The starting design is a 78-residue minibinder that lays one strand alongside a strand of its target, an IrrE N-terminal-like domain-containing protein from Lactobacillales.

Target: MDKPLTINVAGLNYKVVVTEYFKASDDDRNLWGYCDYGDLTIYIRKSLSEERKQQTLIHELTHAVFSEAGFTEQDEETVTRLSSVLYQVLKQNPHIFTFQS

Starting design: GLRVKSLEEVKRKEPNAPFYSVAVFFIDKDGLKGVRDYLVEDLEELEELIEYLEELAEKEEEKGVEVIADVPARRKRQ

Folding the sequences together gives this model.
Amino acid sequence: MDKPLTINVAGLNYKVVVTEYFKASDDDRNLWGYCDYGDLTIYIRKSLSEERKQQTLIHELTHAVFSEAGFTEQDEETVTRLSSVLYQVLKQNPHIFTFQS
Amino acid sequence: GLRVKSLEEVKRKEPNAPFYSVAVFFIDKDGLKGVRDYLVEDLEELEELIEYLEELAEKEEEKGVEVIADVPARRKRQ
Repeated sequence: MDKPLTINVAGLNYKVVVTEYFKASDDDRNLWGYCDYGDLTIYIRKSLSEERKQQTLIHELTHAVFSEAGFTEQDEETVTRLSSVLYQVLKQNPHIFTFQS
Repeated sequence: GLRVKSLEEVKRKEPNAPFYSVAVFFIDKDGLKGVRDYLVEDLEELEELIEYLEELAEKEEEKGVEVIADVPARRKRQ
């Protein structure tokens, strides 16, 4: 039912899939989201509230940004703190790239 | 095996947090394969998740994939 969302990160198109059926493992009920870099797909758990889905999306995108920027390791505390603030910035400023001459 | 970051610090500093998040990184010779983001509601569930991840990491190692679990401290910005 939902339209597929595609987000370009550093020239790569990531698909966003909202689902309750993760292909990750048998213990998937604790998963909120994951990103598969082989398939360029971000999975978000369908049962999350809309606000939580949005937060999770930005969290997963932040992982992708670090990866595409060439960081060989990521610190989850850093990702969480940055993505939380970035989510609010983007939500509150949806037109930040609009410049009028 | 599984590499686990920050677990002991989190258990010491946040023993009664309302939830714990865990990022699990899968890394092979070509780079980062994927990241899973888990949420658990207490230390018992956290320990159970870690035990599961230890088994997962052994299976992934057979495929040449390193598994790293990162358990962030929740109150660092204070």

The binder's third strand makes backbone hydrogen bonds from K33, V35, D37 and L39 to the target stretch between N30 and Y37. Binder D37 also hydrogen-bonds to target H59 and H63. From the second and fourth strands, binder A23, D70 and P72 rest against target E76, while binder F25 meets target H63 and Q74. All structures and binding changes here are computed predictions, not experimental observations.

## Variant 1

Q: What do A23V and D70T do in the binder's second and fourth strands?

A: Predicted affinity decreases. Both original residues lie against target E76, and binder D70 hydrogen-bonds to its backbone. Threonine removes a negative charge near target D75, but two branched side chains may fit poorly here. The variant cannot be placed reliably, so this is only an inference.

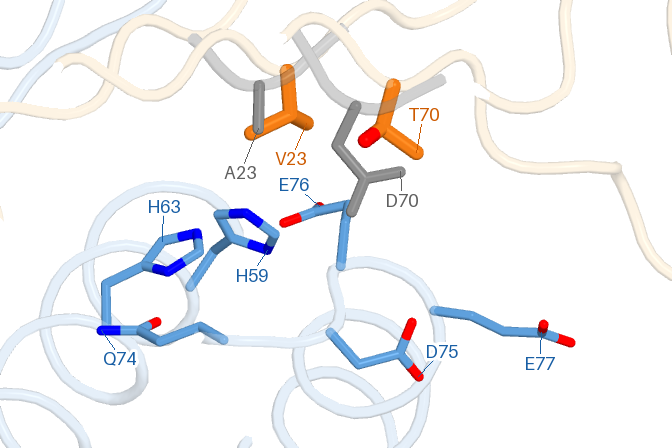
D70T and A23V are shown near target H63, D75 and E76, with old side chains gray, new ones orange and target residues blue. Only one of the repeated predictions is pictured each time, with dashes for its possible hydrogen bonds; the text counts only contacts that most of the models share.

## Variant 2

Q: How does the binder fare with K11L in its first helix and R36K in its third strand?

A: Predicted affinity is about the same, and the starting design stays. Position 11 has no lasting contact with either side chain. Lysine at 36 keeps arginine's packing against target L31 and Y34 but loses its hydrogen bonds to target A24 and S25, suggesting that those bonds add little.

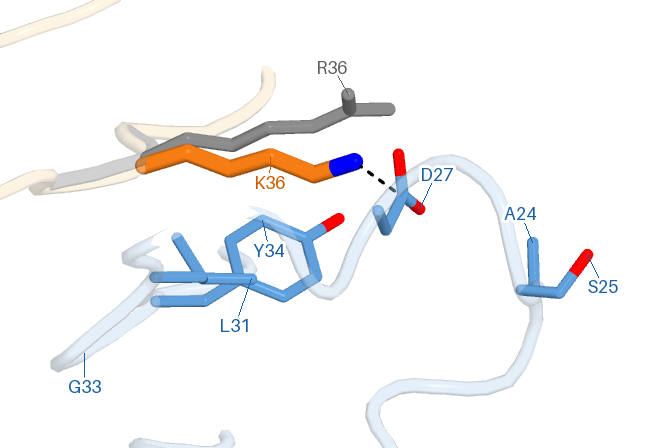
R36K is shown with target A24, S25, L31 and Y34.

## Variant 3

Q: What follows from L32P, in the loop before the binder's third strand?

A: Predicted affinity increases greatly, making this the running best. Leucine and proline both lean on target Y37, so the contacts do not explain the gain. Proline restricts the backbone and may hold the loop in a shape suited to strand pairing.

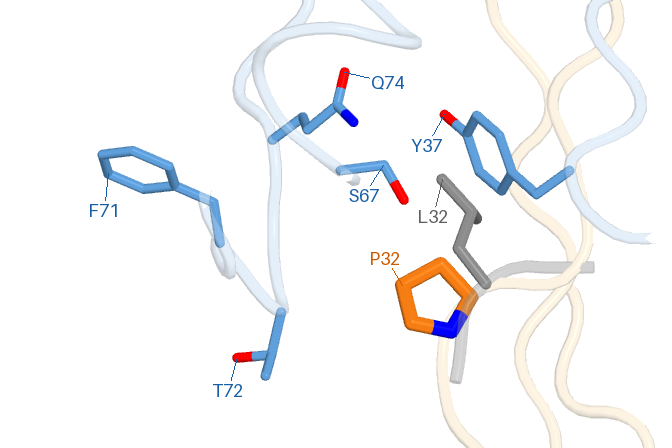
L32P appears beside target Y37, F71 and T72.

## Variant 4

Q: What is the effect of R75K, near the binder's C-terminus?

A: The calculation has no real preference, so R75 stays. Arginine only grazes target R81, and lysine keeps the same charge without finding a steady partner.

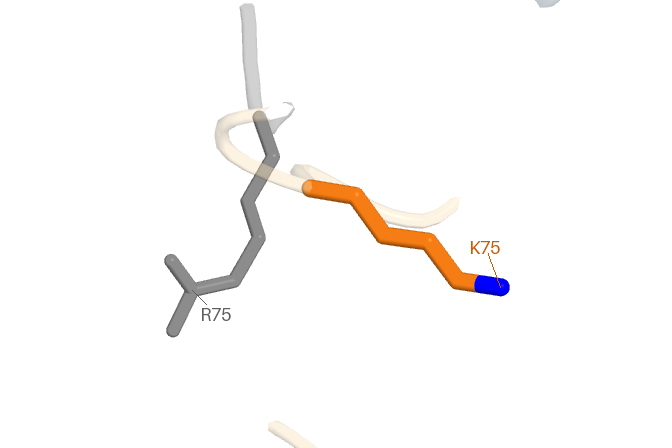
R75K is shown with no target residue near enough to draw.

## Variant 5

Q: How does A23K, in the binder's second strand, turn out?

A: It is strongly disfavored by the calculation, which finds no dependable bound arrangement. Alanine sits against target E76. Although lysine could in principle pair with that acid, there is probably too little room for its long chain.

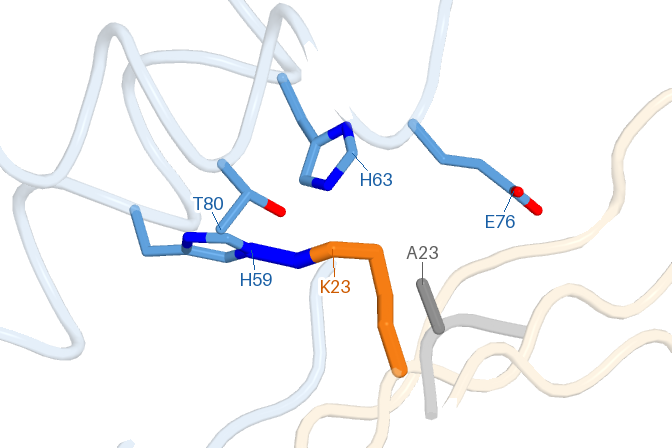
A23K is drawn with target H59, H63, E76 and T80.

## Variant 6

Q: What happens with L39E, in the binder's third strand?

A: Predicted affinity is essentially unchanged, and leucine is kept. Glutamate preserves the backbone pairing with target N30 and the packing against target W32, though a second hydrogen bond to N30 goes. The backbone may matter more here than the side chain.

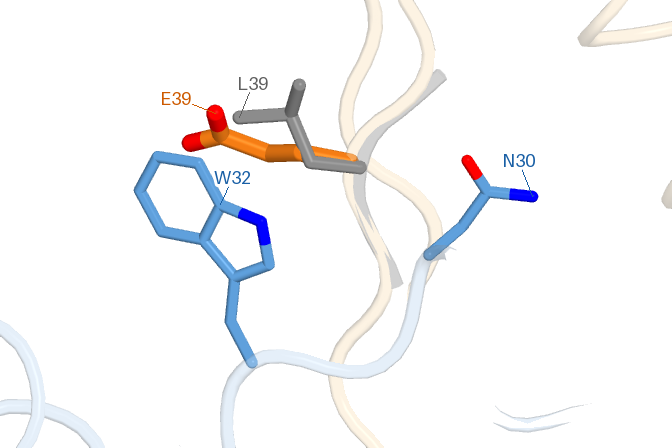
L39E is shown next to target N30 and W32.

## Variant 7

Q: What does P32D do in the binder's loop?

A: Predicted affinity decreases sharply, and the binder's placement becomes uncertain. Proline rests against target Y37. Aspartate offers neither proline's rigidity nor the nonpolar surface that proline and leucine share, which may explain the loss.

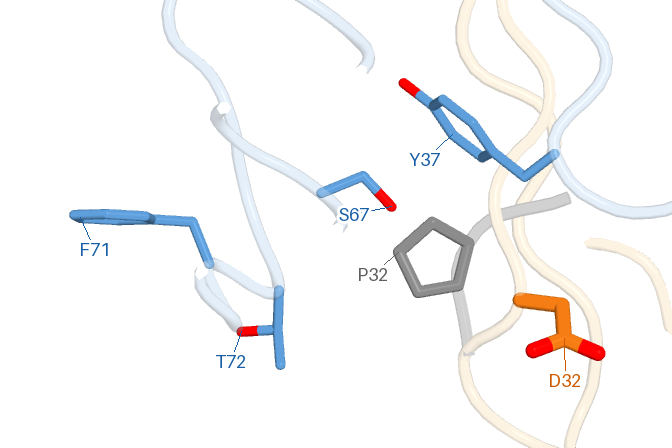
P32D, laid onto the earlier design's pose, is shown with target Y37, F71 and T72.

## Variant 8

Q: How do A23F and K33R, in the binder's second and third strands, fare together?

A: The calculation heavily disfavors them and gives no trustworthy pose. Binder K33 bonds to target Y37 through its backbone, as arginine also could. A bulky ring replacing alanine against target E76 is the likelier cause, though the pair does not isolate it.

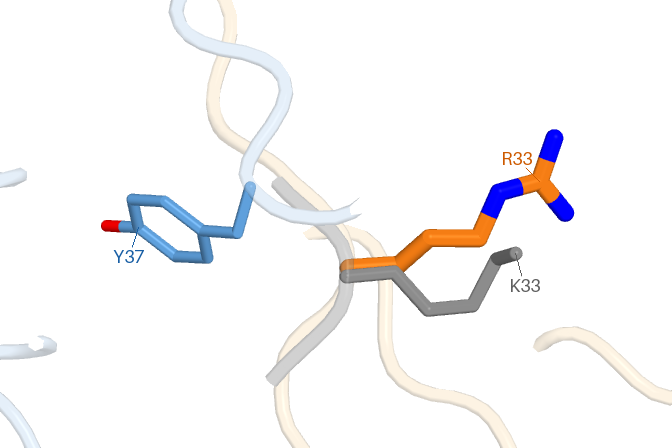
K33R appears beside target Y37.

## Variant 9

Q: What comes of combining A23K with D37L in the binder's third strand?

A: Predicted affinity decreases greatly, with no reliable complex to inspect. Leucine removes a negative charge near target E60 and E76 but cannot make aspartate's hydrogen bonds to target H59 and H63. Since A23K alone is strongly disfavored, the effect of D37L remains unknown.

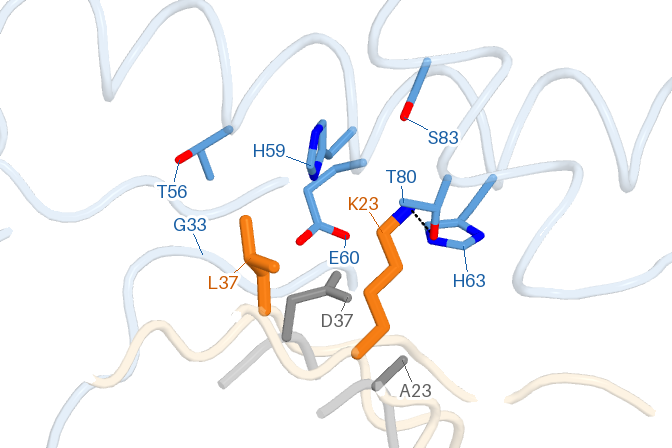
D37L and A23K are shown among target H59, E60 and H63.

## Variant 10

Q: What do G34P and R36E do to the binder's third strand?

A: The pair is strongly disfavored by the calculation, and its pose is unresolved. Glycine only brushes target C35, D36 and Y37, but proline could distort the paired strand. Glutamate reverses the charge of a side chain that lies against target S25, L31 and Y34. Either may be responsible.

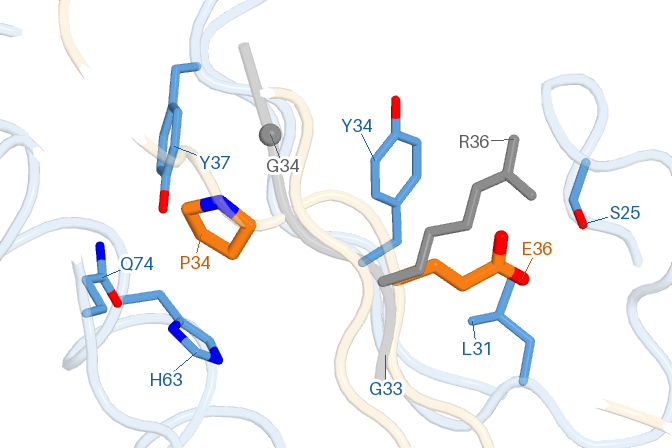
R36E and G34P, overlaid on the earlier design's pose, appear with target S25, L31, Y34 and Y37.

## Variant 11

Q: What about K33L and V35E, in the same binder strand?

A: Predicted affinity decreases. Backbone bonds to target Y37 and C35 survive, and glutamate adds a hydrogen bond to target H63, which valine simply rests against. However, it also brings negative charge close to target E60 and E76. Repulsion is a plausible cause, although K33L may contribute.

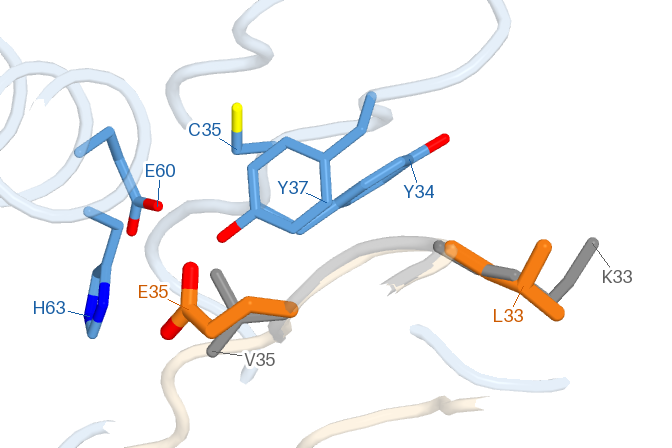
V35E and K33L are drawn with target C35, Y37, E60 and H63.

## Variant 12

Q: How does V35I fare alongside Y52L in the binder's second helix?

A: There is a large decrease in predicted affinity. Isoleucine keeps valine's contacts and adds packing against target C35, while binder D37 gains contact with target G33. Leucine at 52 loses tyrosine's hold on target D26 and D27. That loss, or crowding at 35, could account for the result.

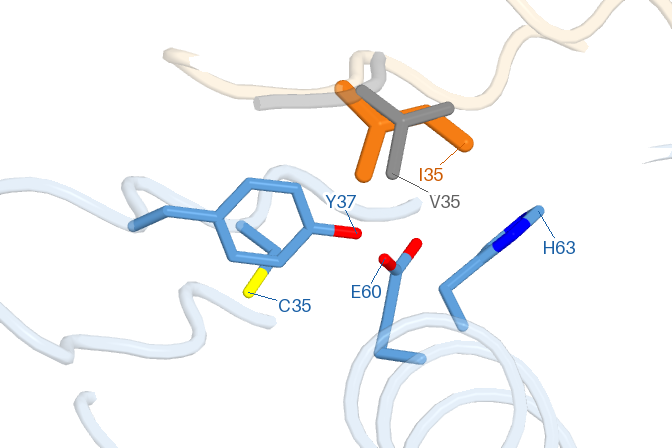
V35I is shown among target C35, Y37, E60 and H63.

## Variant 13

Q: What does the binder mutation V35Y do by itself?

A: The calculation strongly disfavors it. Tyrosine retains the contacts with target C35 and H63, reaches target Y34, Y37 and E60, and hydrogen-bonds to the E60 backbone. Binder Y52 also gains a bond to target S25. These added contacts do not explain the loss; fitting the large ring may strain the interface.

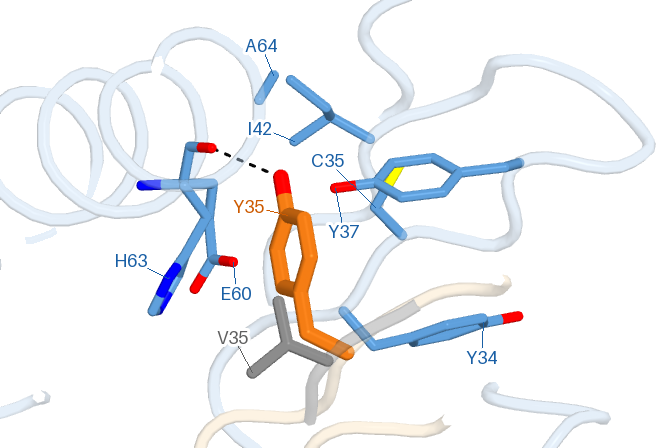
V35Y appears with target Y34, C35, Y37, E60 and H63.

## Variant 14

Q: What results from K33M and R36N, both in the binder's third strand?

A: Predicted affinity decreases steeply, and no convincing pose emerges. Methionine could keep the backbone bond to target Y37, but asparagine may be too short to cover target L31 and Y34 as arginine does. The pair also removes two positive charges from a binder facing an acidic site.

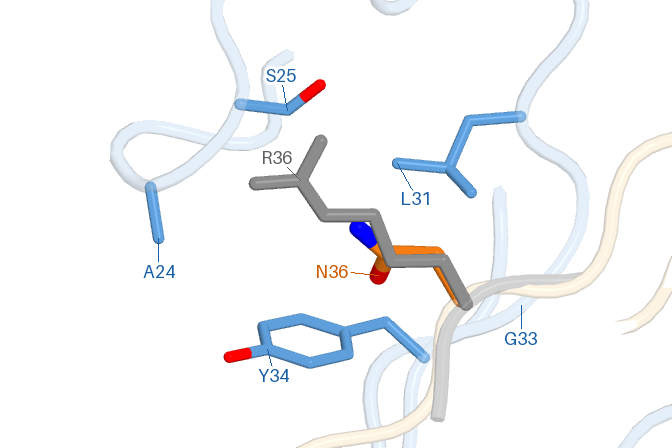
R36N, placed on the earlier design's pose, is shown with target S25, L31 and Y34.

## Variant 15

Q: How do A23L and F25M work out in the binder's second strand?

A: They are disfavored by the calculation by a wide margin. Leucine keeps contact with target E76 and spreads to target H63 and Q74. Methionine keeps Q74 but trades phenylalanine's contact with H63 for target E73. Binder I27 and I68 newly meet target T72 and E73, respectively, so the sheet may have shifted into a poorer fit.

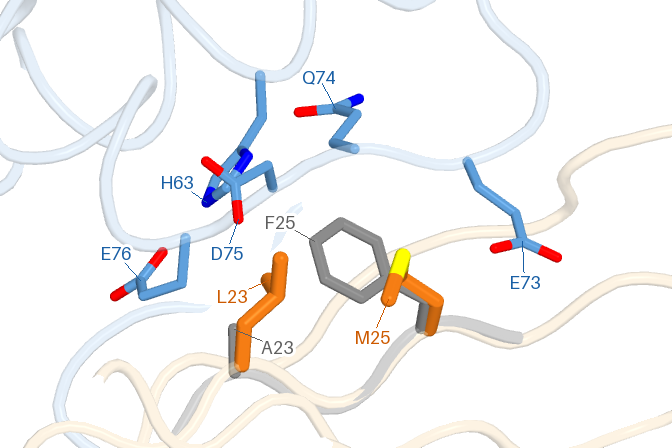
F25M and A23L are drawn with target H63, E73, Q74 and E76.

## Variant 16

Q: What happens when the binder carries A23Q and V35L?

A: Predicted affinity decreases greatly, and the bound position is in doubt. Alanine and valine fit against target E76 and H63, respectively. Both replacements are larger, so crowding would agree with earlier results at these positions, though neither mutation can be singled out.

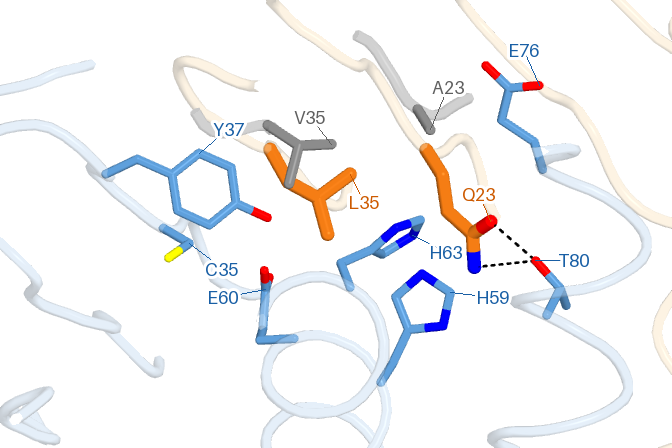
V35L and A23Q appear among target C35, H59, H63 and E76.

## Variant 17

Q: What do S6N, in a loop near the binder's N-terminus, and R36K do together?

A: Predicted affinity increases, and both join L32P in the running best. Position 6 makes no stable contact before or after. Lysine at 36 stays against target L31 and Y34 but leaves target S25. The contacts offer no clear reason for the gain, and R36K with K11L makes little difference in variant 2, so the credit cannot be assigned.

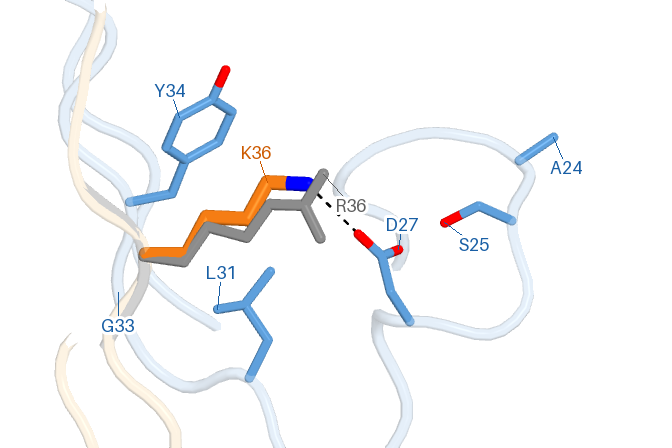
R36K is shown near target S25, L31 and Y34.

## Variant 18

Q: How does A23K fare in this running best?

A: It is again strongly disfavored by the calculation, with no reliable placement. The mutations elsewhere apparently create no extra room where binder A23 meets target E76.

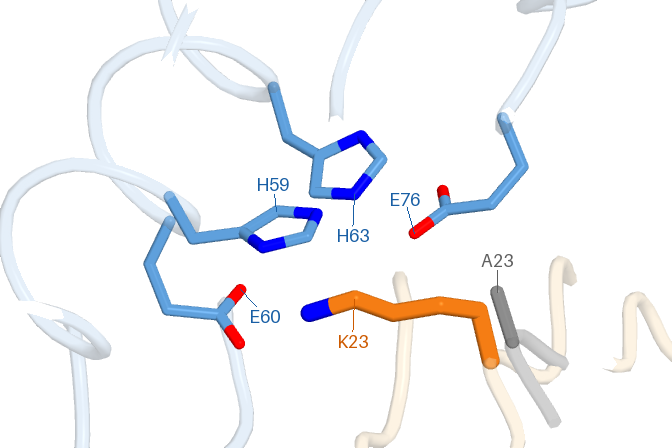
A23K is drawn with target H59, E60, H63 and E76.

## Variant 19

Q: What follows from V40T and P72A, in the binder's third and fourth strands?

A: The pair is favored by the calculation and carried forward. Threonine keeps valine's contact with target N30, and alanine keeps proline's with target E76 and E77. Elsewhere, binder S21 and R74 gain hydrogen bonds to target E76 and H59, respectively, and binder D37 settles against target E60.

In exchange, binder R3 loses a salt bridge to target E73, binder P32 leaves target T72, and binder D37 loses a backbone hydrogen bond to target W32. Removing proline may let the fourth strand resettle, but neither mutation is tested alone.

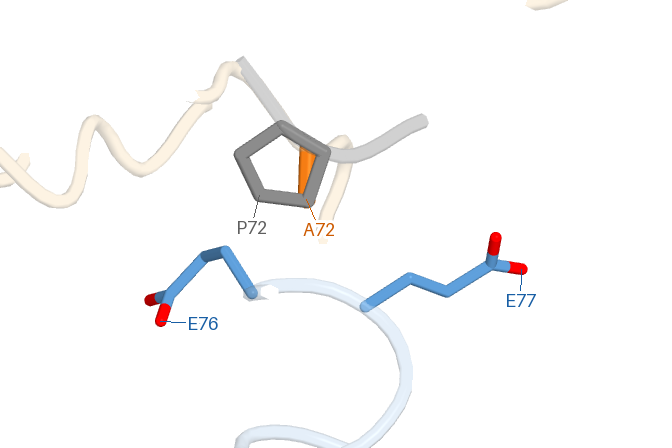
P72A appears beside target E76 and E77.

## The overall best design

Variant 19 is the overall best, carrying S6N, L32P, R36K, V40T and P72A. Its predicted affinity is far above that of the starting design, and its interface is modelled with confidence.

Final design: GLRVKNLEEVKRKEPNAPFYSVAVFFIDKDGPKGVKDYLTEDLEELEELIEYLEELAEKEEEKGVEVIADVAARRKRQ

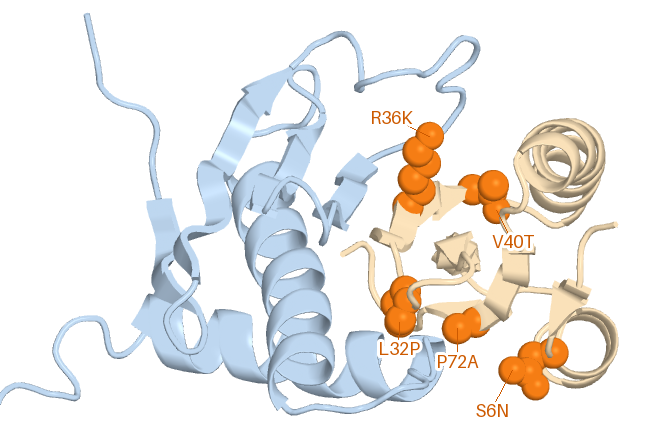
The whole final complex is shown with the target pale blue, the binder pale orange and side chains that differ from the start as orange spheres.

## What this target wants from a binder

The predictions favor a strand whose backbone, at binder positions 33, 35, 37 and 39, pairs with the target between N30 and Y37. Proline at binder position 32, just before that strand and against target Y37, gives the only gain traced to a single mutation. Along the strand, the favored designs have a compact valine at 35 against target H63 and a long, positive side chain at 36 across target L31 and Y34. Position 39 accepts leucine or glutamate.

Beside the strand, the predictions favor a small alanine at binder position 23 against target E76, and threonine at 40 together with alanine at 72. The best design also keeps binder D37 bonded to target H59 and H63, and aromatic rings at binder positions 25 and 52. These three are changed only alongside other mutations, so their individual importance is less certain.

The calculation disfavors every variant that enlarges binder position 23 or 35, even when contacts are added. It also disfavors aspartate at 32, and pairs that put proline at 34 or an acidic or short side chain at 36. For this target, predicted affinity appears to depend more on a close, unstrained fit than on extra contacts.